Substitutions in a nanobody against an IrrE N-terminal-like domain-containing protein

The target is the IrrE N-terminal-like domain-containing protein from Chloroflexota.

Target sequence, possibly one domain of the protein: MVNPRLKSEKILADLQYNFQDFTIDHFIKWIGELKSRRILSYPLNMSAGLFGAWLTDDEEPNEYIFYRADVPPMHQIHIQLHELAHFLLGHPTLHITRELLAAALRGEGELPFNELARLRSTLKPEDSRSIREVESEILASVIQEQIIRHSQLDQLTRGISSDKNIANYLKDLGMI

Starting nanobody, numbered like the target sequentially along the chain shown: EVQLVESGGGLVQAGGSLRLSCVASGITISDNSMAWYRQPPGNERDWVATIAYDIPQYADSVKGRFTVSRDNAKNTLYLQMNSLEPEDTATYYCWDNSYDIWGQGTLVTVSS

Here is the predicted structure of the unmutated complex.
């Protein structure tokens, strides 16, 4: 059996993404271009206990990521990575019409969270957690580890640039 | 340097209005997801409103009273606050999702 973490690391490596100066918007655009899809990410005011969804357009090559807006910023980024992971893993999803999309954005309709959860459930009814949700969380976590690591390197590099003696020392060590 | 600078806070009577501004420099905000948060005295920072792709979303406590908007020509995010009440008293912060940066905040005090 394939190790889930190794699978996630291979998917990430195949993206060939440069995590320097990461922004979630640039990452989403990169993936969309790589996959020939337009990926759009929408913050929504969601009911308690709901965090996000990935749905596909029923007519155009558009993918829609929805995430709850009332959580801290790093949580918002993680939700987007989790839903993007469903897409990258090729998990099943529901099609949405432009009419339902517009209604959801206006707060006039509900996204089909229950139908989506059933579509992605495991075959074992005693499982408290969907296999597909676990796969998505592992991939999202692998990506987030890269974001955090490169954010720390970027901060160190910027601090070093303001102190040229330390910057020269670290260049000699090959650390920048 | 990338900065967000809020302004427009102050003292206002209940029922009054204020417009907050958040001027961005060093970045272009036209396509960014941006938000307003507020921190009431002695409390945690709460989400107020977000705008993405020119589509606003609001916390239930402010819906119908507050309007978030942006002016791309001025590189500025706005929060129009109407029908203000004492519970709206807080330091208001703008945030840019794309760059994960915050402003320094502007204080709004709503008196009875």
């Amino acid at each position: 059996m394939v190790n889930p973490r190794l699978k996630s690391e291979k998917i990430l490596a195949d993206l060939q993404y440069n995590f320097q100066d990461f922004t979630i918007d640039h990452f989403i655009k990169w993936i969309g271009e790589l996959k020939s899809r337009r990926i759009l990410s929408y913050p929504l005011n969601m009911s308690a206990g709901l965090f996000g969804a990935w749905l596909t357009d029923d007519e155009e090559p558009n993918e829609y990521i929805f995430y709850r807006a009332d959580v801290p910023p790093m949580h918002q980024i993680h939700i987007q990575l989790h839903e993007l992971a469903h897409f990258l893993l090729g998990h099943p999803t529901l099609h949405i019409t432009r009419e339902l999309l517009a209604a959801a954005l206006r707060g006039e309709g509900e996204l089909p969270f229950n139908e989506l959860a059933r579509l992605r459930s495991t075959l074992k009814p005693e499982d408290s957690r969907s296999i597909r949700e676990v796969e998505s969380e592992i991939l999202a976590s692998v990506i987030q580890e890269q974001i955090i690591r490169h954010s720390q390197l970027d901060q160190l590099t910027r601090g070093i640039s303001s102190d040229k003696n330390i910057a020269n020392y670290l260049k000699d060590l090959g650390m920048i | 340097e990338v900065q967000l600078v809020e302004s427009g806070g102050g003292l206002v009577q209940a029922g009054g209005s204020l417009r907050l501004s958040c001027v961005a420099s060093g970045i272009t905000i036209s396509d960014n997801s941006m938000a307003w948060y507020r921190q009431p005295p002695g409390n945690e920072r709460d989400w107020v409103a977000t705008i993405a792709y020119d589509i606003p979303q609001y916390a239930d406590s402010v819906k119908g009273r507050f309007t978030v908007s942006r002016d791309n020509a001025k590189n500025t995010l706005y929060l129009q606050m109407n029908s203000l009440e004492p519970e709206d008293t807080a330091t208001y912060y703008c945030w840019d999702n794309s760059y994960d940066i915050w402003g320094q905040g502007t204080l709004v005090t709503v008196s009875s």

Every structure and every outcome described here is computed; nothing has been measured in the laboratory.

1. The template is the starting nanobody. What happens when the small serine at position 98, in CDR3, becomes tryptophan, Ser98Trp? Result: the substitution is predicted to be strongly damaging, and the template stays as it is. Ser98 hydrogen-bonds to target Asp25. With Trp98 the model no longer places the complex reliably, so no replacement contact can be read. The likely problem is bulk where a small polar residue fits.

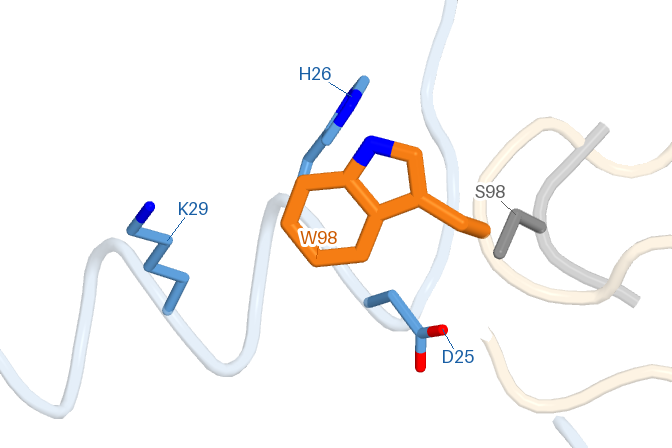
Close-up of Ser98Trp, with the old side chain in gray, the new one in orange and target residues Asp25, His26 and Lys29 in blue. The close-ups each come from a single predicted structure, whose polar contacts are dashed; some don't hold up in repeat predictions, and the text doesn't count them.

2. Does a large side chain that carries a hydroxyl fare differently at the same CDR3 position, as in Ser98Tyr? Result: Tyr98 makes a far poorer predicted binder than the unchanged template, which is kept. The hydrogen bond from Ser98 to target Asp25 again has no dependable successor, because the modelled placement is uncertain. Since tyrosine keeps a hydroxyl, size is the likelier obstacle here too.

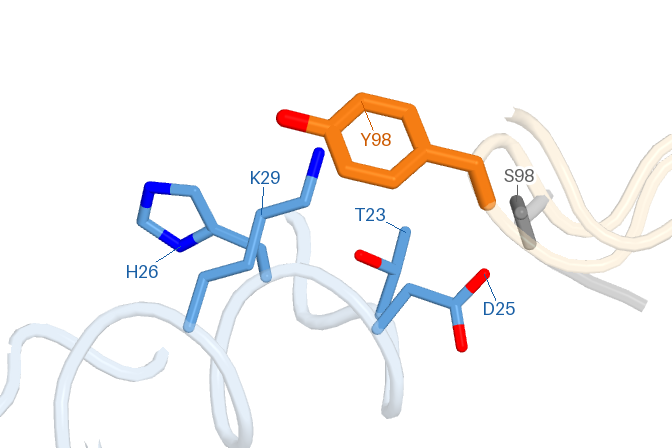
Close-up of Ser98Tyr, with target residues Thr23, Asp25, His26 and Lys29.

3. What if the neighboring CDR3 residue, Asn97, is enlarged to an aromatic one, Asn97Tyr? Result: by the score this variant is far inferior, and the starting nanobody remains the template. Asn97 only grazes target residues Ile24, Asp25, Tyr67, Ile77 and Gln80, so there is little contact to lose. The variant's own pose is not trustworthy, though, and a bulky ring may simply be hard to fit among those residues.

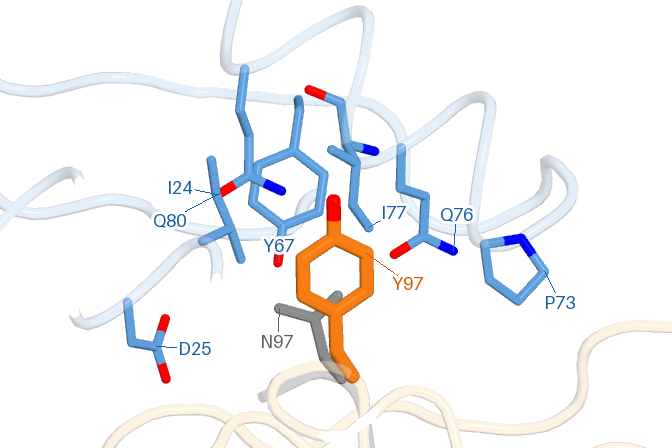
Close-up of Asn97Tyr, the variant laid onto the earlier design's pose, with target residues Ile24, Asp25, Tyr67, Pro73, Gln76, Ile77 and Gln80.

4. Can Asn32 in CDR1 lose its side chain altogether, Asn32Gly? Result: the change is predicted to be tolerated, scoring about level with the template, and it is not carried forward. Neither Asn32 nor Gly32 holds a steady contact with the target, which probably explains why so little changes.

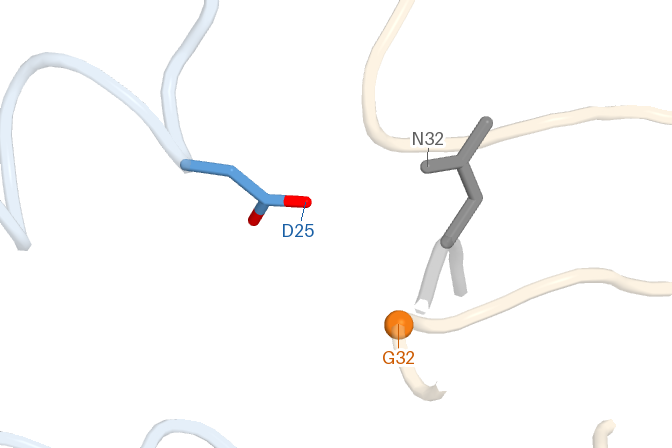
Close-up of Asn32Gly, with target residue Asp25.

5. Tyr53 lies in CDR2. Will a branched aliphatic side chain serve in its place, Tyr53Ile? Result: the substitution is expected to hurt badly, so Tyr53 stays. The tyrosine rests against target Leu40 and Tyr42, whereas the model offers no reliable position for the isoleucine variant. Isoleucine is greasy but has neither ring nor hydroxyl, and one or both may matter here.

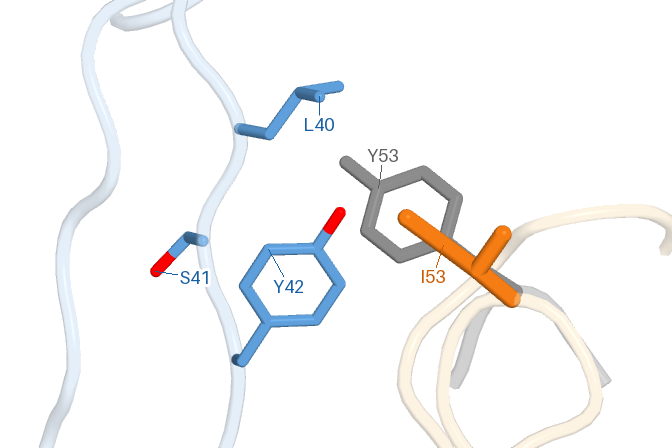
Close-up of Tyr53Ile, with target residues Leu40, Ser41 and Tyr42.

6. What does exchanging a hydroxyl for more hydrocarbon do at CDR2 position 50, Thr50Ile? Result: Ile50 is predicted to bind more tightly in no respect; it is the poorer predicted binder, by a plain margin, and the template is unchanged. Thr50 sits against target Pro43, and the variant's contacts cannot be read with confidence. The added size or the lost polarity could be responsible.

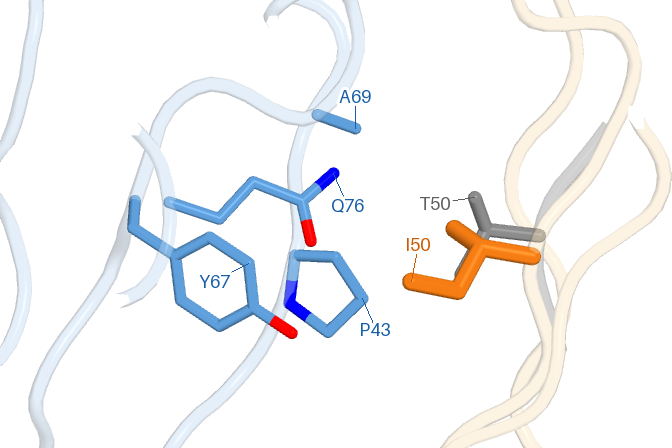
Close-up of Thr50Ile, with target residues Pro43, Tyr67, Ala69 and Gln76.

7. Does leucine, with its branch farther out, suit CDR2 position 53, Tyr53Leu? Result: this round too is predicted to weaken binding greatly, and Tyr53 is retained. The tyrosine's contacts with target Leu40 and Tyr42 are not dependably replaced, as the modelled complex is again uncertain. Another aliphatic side chain appears unable to stand in for tyrosine.

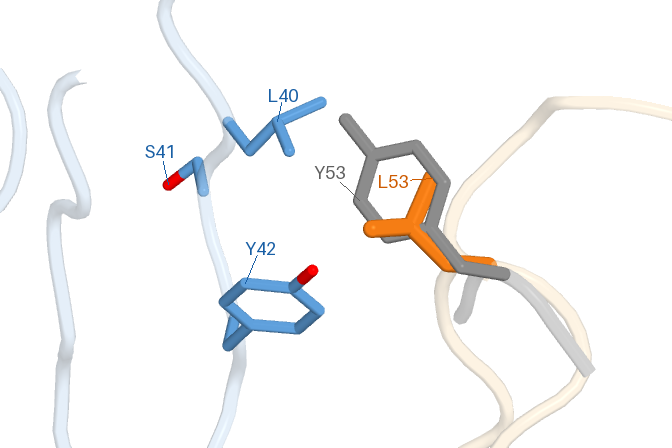
Close-up of Tyr53Leu, the variant laid onto the earlier design's pose, with target residues Leu40, Ser41 and Tyr42.

8. Asp100 is a charged residue in CDR3. What follows from making it hydrophobic, Asp100Ile? Result: the score is about the same, so the starting nanobody is still the template. Asp100 makes only slight contact with target Pro73 and Met74, while Ile100 reaches Phe22, Met74, Ile77 and Tyr169. Binder Tyr53 also gains a hydrogen bond to the backbone of target Ser41 and contact with that residue, and binder Gln57 touches Pro43. The contacts do not explain why these gains bring no predicted benefit.

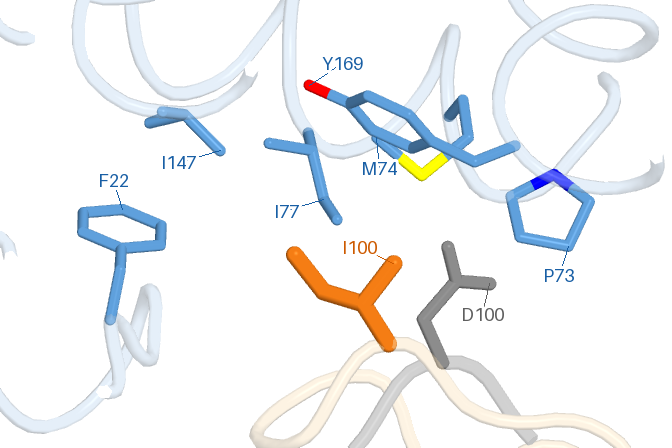
Close-up of Asp100Ile, with target residues Phe22, Pro73, Met74, Ile77, Ile147 and Tyr169.

9. Suppose the same CDR3 position receives a longer, uncharged polar side chain, Asp100Gln. Result: the variant is far superior by the score and becomes the new template. In place of the aspartate's slight contacts, Gln100 lies against target Thr23 and Ile77 and hydrogen-bonds to the backbone of Ile24. A neutral amide with greater reach seems well matched to this mixed polar and greasy spot.

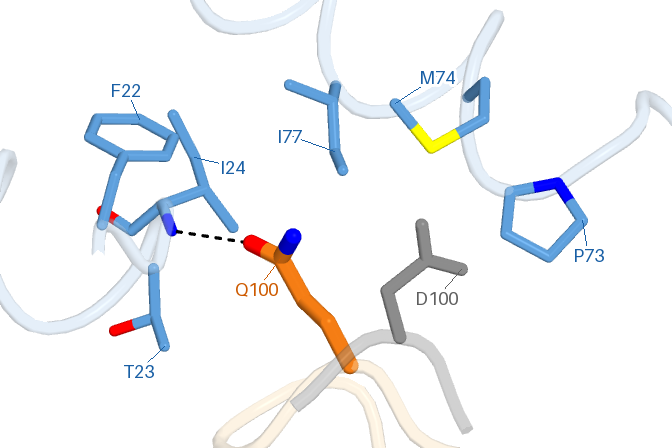
Close-up of Asp100Gln, with target residues Phe22, Thr23, Ile24, Pro73, Met74 and Ile77.

10. With Gln100 now in the template, can Ile55 in CDR2 become aromatic, Ile55Phe? Result: the change is tolerated in the prediction, with no meaningful difference, and Ile55 is kept. Both side chains contact target Leu105. One hydrophobic group probably replaces the other well enough to preserve that contact.

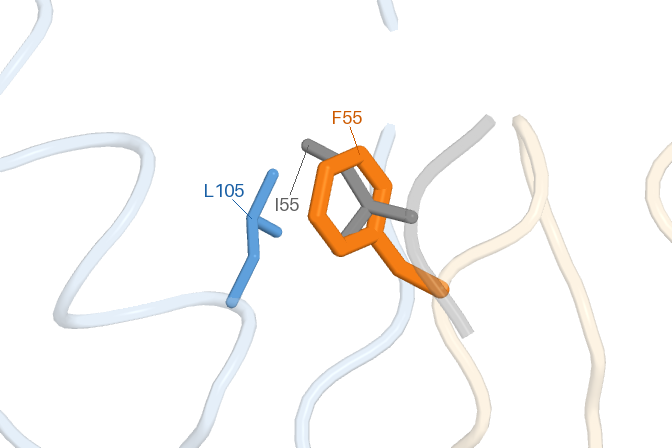
Close-up of Ile55Phe, with target residue Leu105.

11. How does the Gln100 template respond to a small aliphatic residue in CDR2, Tyr53Val? Result: valine is predicted to bind more weakly, a plain loss, and is set aside. Tyr53 touches both Leu40 and Tyr42 of the target, but Val53 touches only Tyr42. The shorter side chain probably covers less of this surface.

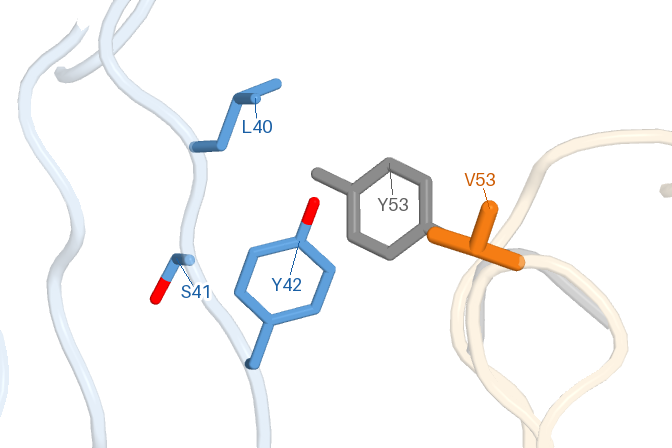
Close-up of Tyr53Val, with target residues Leu40, Ser41 and Tyr42.

12. Is the aromatic ring enough at position 53 if only the hydroxyl is removed, Tyr53Phe? Result: no, this is a far poorer predicted binder, and the Gln100 template stands. Tyr53 contacts target Leu40 and Tyr42, and the phenylalanine variant has no reliably modelled interface to compare. The hydroxyl may therefore matter, although the template shows no hydrogen bond from it, and its loss would not explain why valine is penalized less.

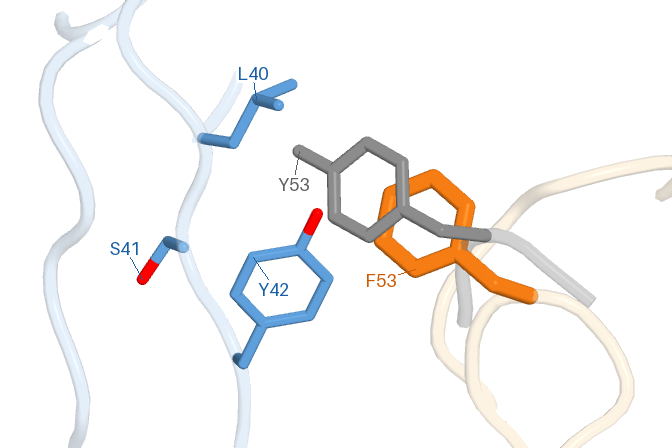
Close-up of Tyr53Phe, with target residues Leu40, Ser41 and Tyr42.

13. What if CDR2 position 50 keeps a hydroxyl but sheds a methyl group, Thr50Ser? Result: the substitution is predicted to be advantageous, a plain gain, and the template now carries Asp100Gln/Thr50Ser. Ser50 maintains the contact with target Pro43, and binder Tyr53 gains a hydrogen bond to the backbone of Ser41. A slightly smaller residue may let the neighboring loop settle better.

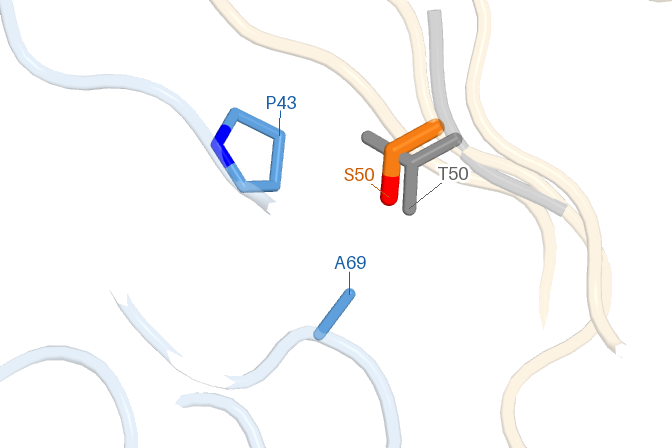
Close-up of Thr50Ser, with target residues Pro43 and Ala69.

14. Gln100 in CDR3 already has reach. Would an aromatic side chain do more, Gln100Tyr? Result: it is expected to hurt severely, so Gln100 remains. Tyr100 keeps the contacts with target Thr23 and Ile77 and the hydrogen bond to the Ile24 backbone, and adds Phe22 and Met74. Elsewhere, binder Gln57 gains contact with Pro43 but loses its bond to the Asn45 backbone, Asn97 loses its bond to Asp25, and Ser98 loses contact with Asp25. The larger ring probably disturbs its surroundings.

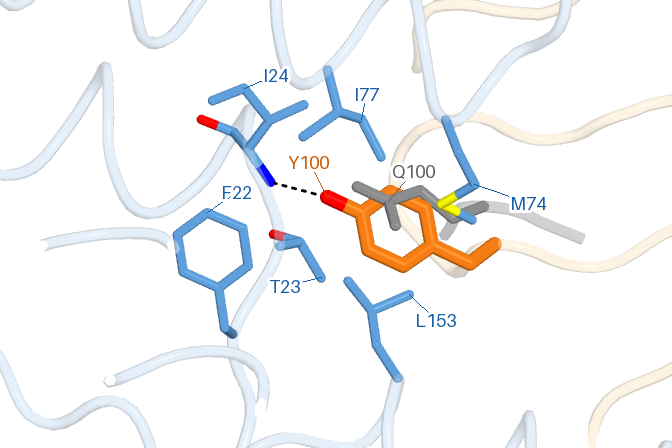
Close-up of Gln100Tyr, with target residues Phe22, Thr23, Ile24, Met74, Ile77 and Leu153.

15. Ser33 is a small CDR1 residue. What does a large aromatic do there, Ser33Tyr? Result: the variant is far inferior by the score, and the Gln100/Ser50 template is kept. Ser33 has only faint contact with target Asp25 and Tyr67, and the tyrosine variant yields no trustworthy arrangement. Crowding is a plausible cause.

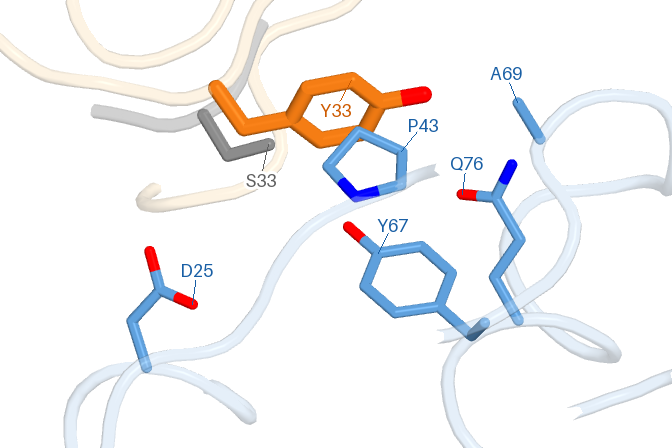
Close-up of Ser33Tyr, with target residues Asp25, Pro43, Tyr67, Ala69 and Gln76.

16. Does CDR2 residue Tyr58 need its hydroxyl, or will Tyr58Phe do? Result: the two score about equally, and the template keeps tyrosine. In both, the backbone of residue 58 hydrogen-bonds to target Asn45. That bond does not involve the side chain, which likely accounts for the indifference.

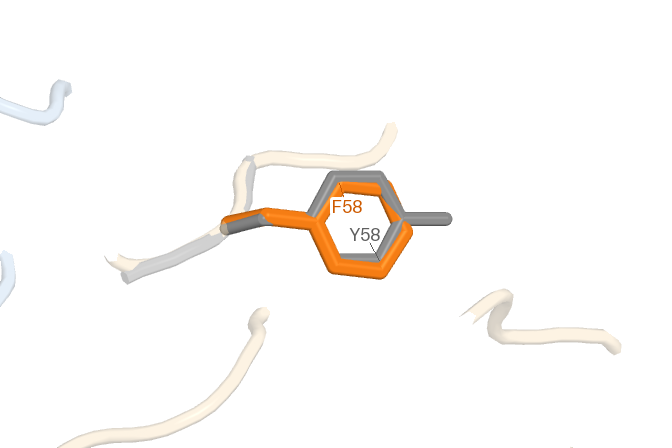
Close-up of Tyr58Phe, with no target residue close enough to be drawn.

17. Can Ser50 in CDR2 give way to a long, flexible hydrophobic residue, Ser50Met? Result: the prediction is strongly damaging, and Ser50 stays. Met50 still meets target Pro43 and adds Tyr67, yet binder Gln57 loses its hydrogen bond to the Asn45 backbone and binder Asp60 loses its own to Asn45. The extra bulk probably shifts this part of the interface.

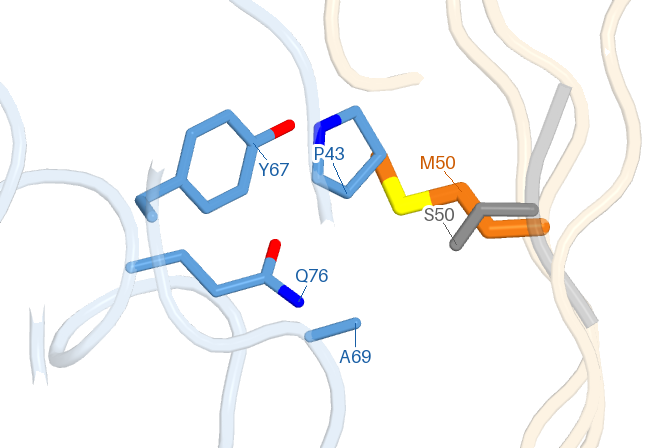
Close-up of Ser50Met, with target residues Pro43, Tyr67, Ala69 and Gln76.

18. What does one additional methylene do in CDR3, where Asn97 hydrogen-bonds to target Asp25 in the current template, Asn97Gln? Result: the variant is the better predicted binder, by a plain margin, and is carried forward. Gln97 keeps the bond to Asp25, adds bonds to Tyr67 and Gln80, and lies against Ile24 and Asp25. The backbone of binder Ser98 also gains a bond to Asp25. Longer reach with the same amide chemistry is the likely advantage.

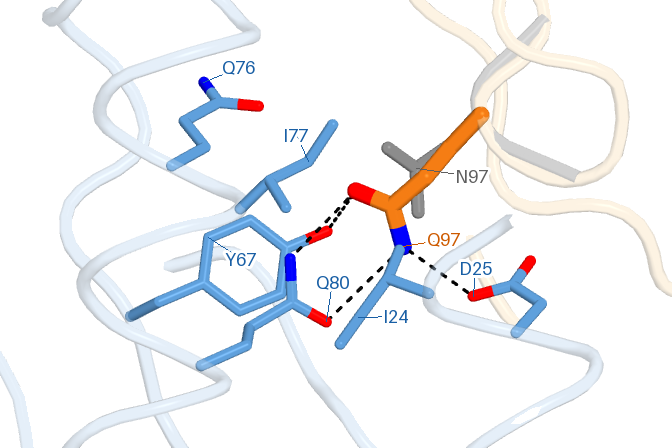
Close-up of Asn97Gln, with target residues Ile24, Asp25, Tyr67, Gln76, Ile77 and Gln80.

The overall best design carries Asp100Gln/Thr50Ser/Asn97Gln and is predicted to bind far more tightly than the starting nanobody, with a confidently modelled interface.

Final nanobody: EVQLVESGGGLVQAGGSLRLSCVASGITISDNSMAWYRQPPGNERDWVASIAYDIPQYADSVKGRFTVSRDNAKNTLYLQMNSLEPEDTATYYCWDQSYQIWGQGTLVTVSS

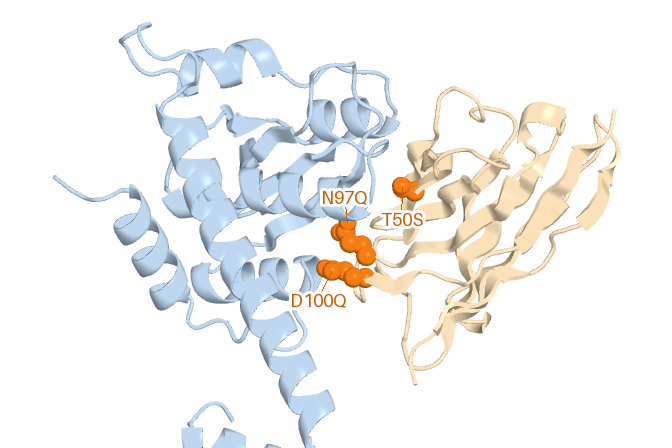
The whole final complex, with the target in pale blue, the binder in pale orange and the side chains that differ from the start as orange spheres.

What does this target want from a binder? In CDR3, the predictions favor neutral, polar side chains with reach. Glutamine at 100 serves Thr23, Ile24 and Ile77 of the target, whereas isoleucine brings no gain over aspartate and tyrosine is heavily penalized. Glutamine at 97 serves Asp25, Tyr67 and Gln80, while tyrosine fails there, though it was tried only in the starting background. Position 98 favors small, polar serine beside Asp25; both large aromatics do badly.

In CDR2, position 50 favors a small hydroxyl residue against Pro43, serine ahead of threonine, and the hydrophobic isoleucine and methionine both lose. Position 53 favors tyrosine facing Leu40, Ser41 and Tyr42; every replacement tried is worse, for reasons the contacts only partly reveal. Position 55 needs a hydrophobic group for Leu105, and isoleucine and phenylalanine serve equally. At 58 the backbone makes the contact, so the tyrosine hydroxyl is dispensable.

In CDR1, position 32 is permissive toward glycine, while 33 should not be filled with tyrosine. Tyr37, Trp47, Gln57, Asp60, Trp95 and Trp102 also contact the target in the final model, but none was varied, so keeping them is a cautious choice, not a tested lesson. Above all, the predictions advise against adding bulk merely to gain contacts: Gln100Tyr and Ser50Met both touch more of the target at their own positions, yet lose hydrogen bonds elsewhere and score far worse.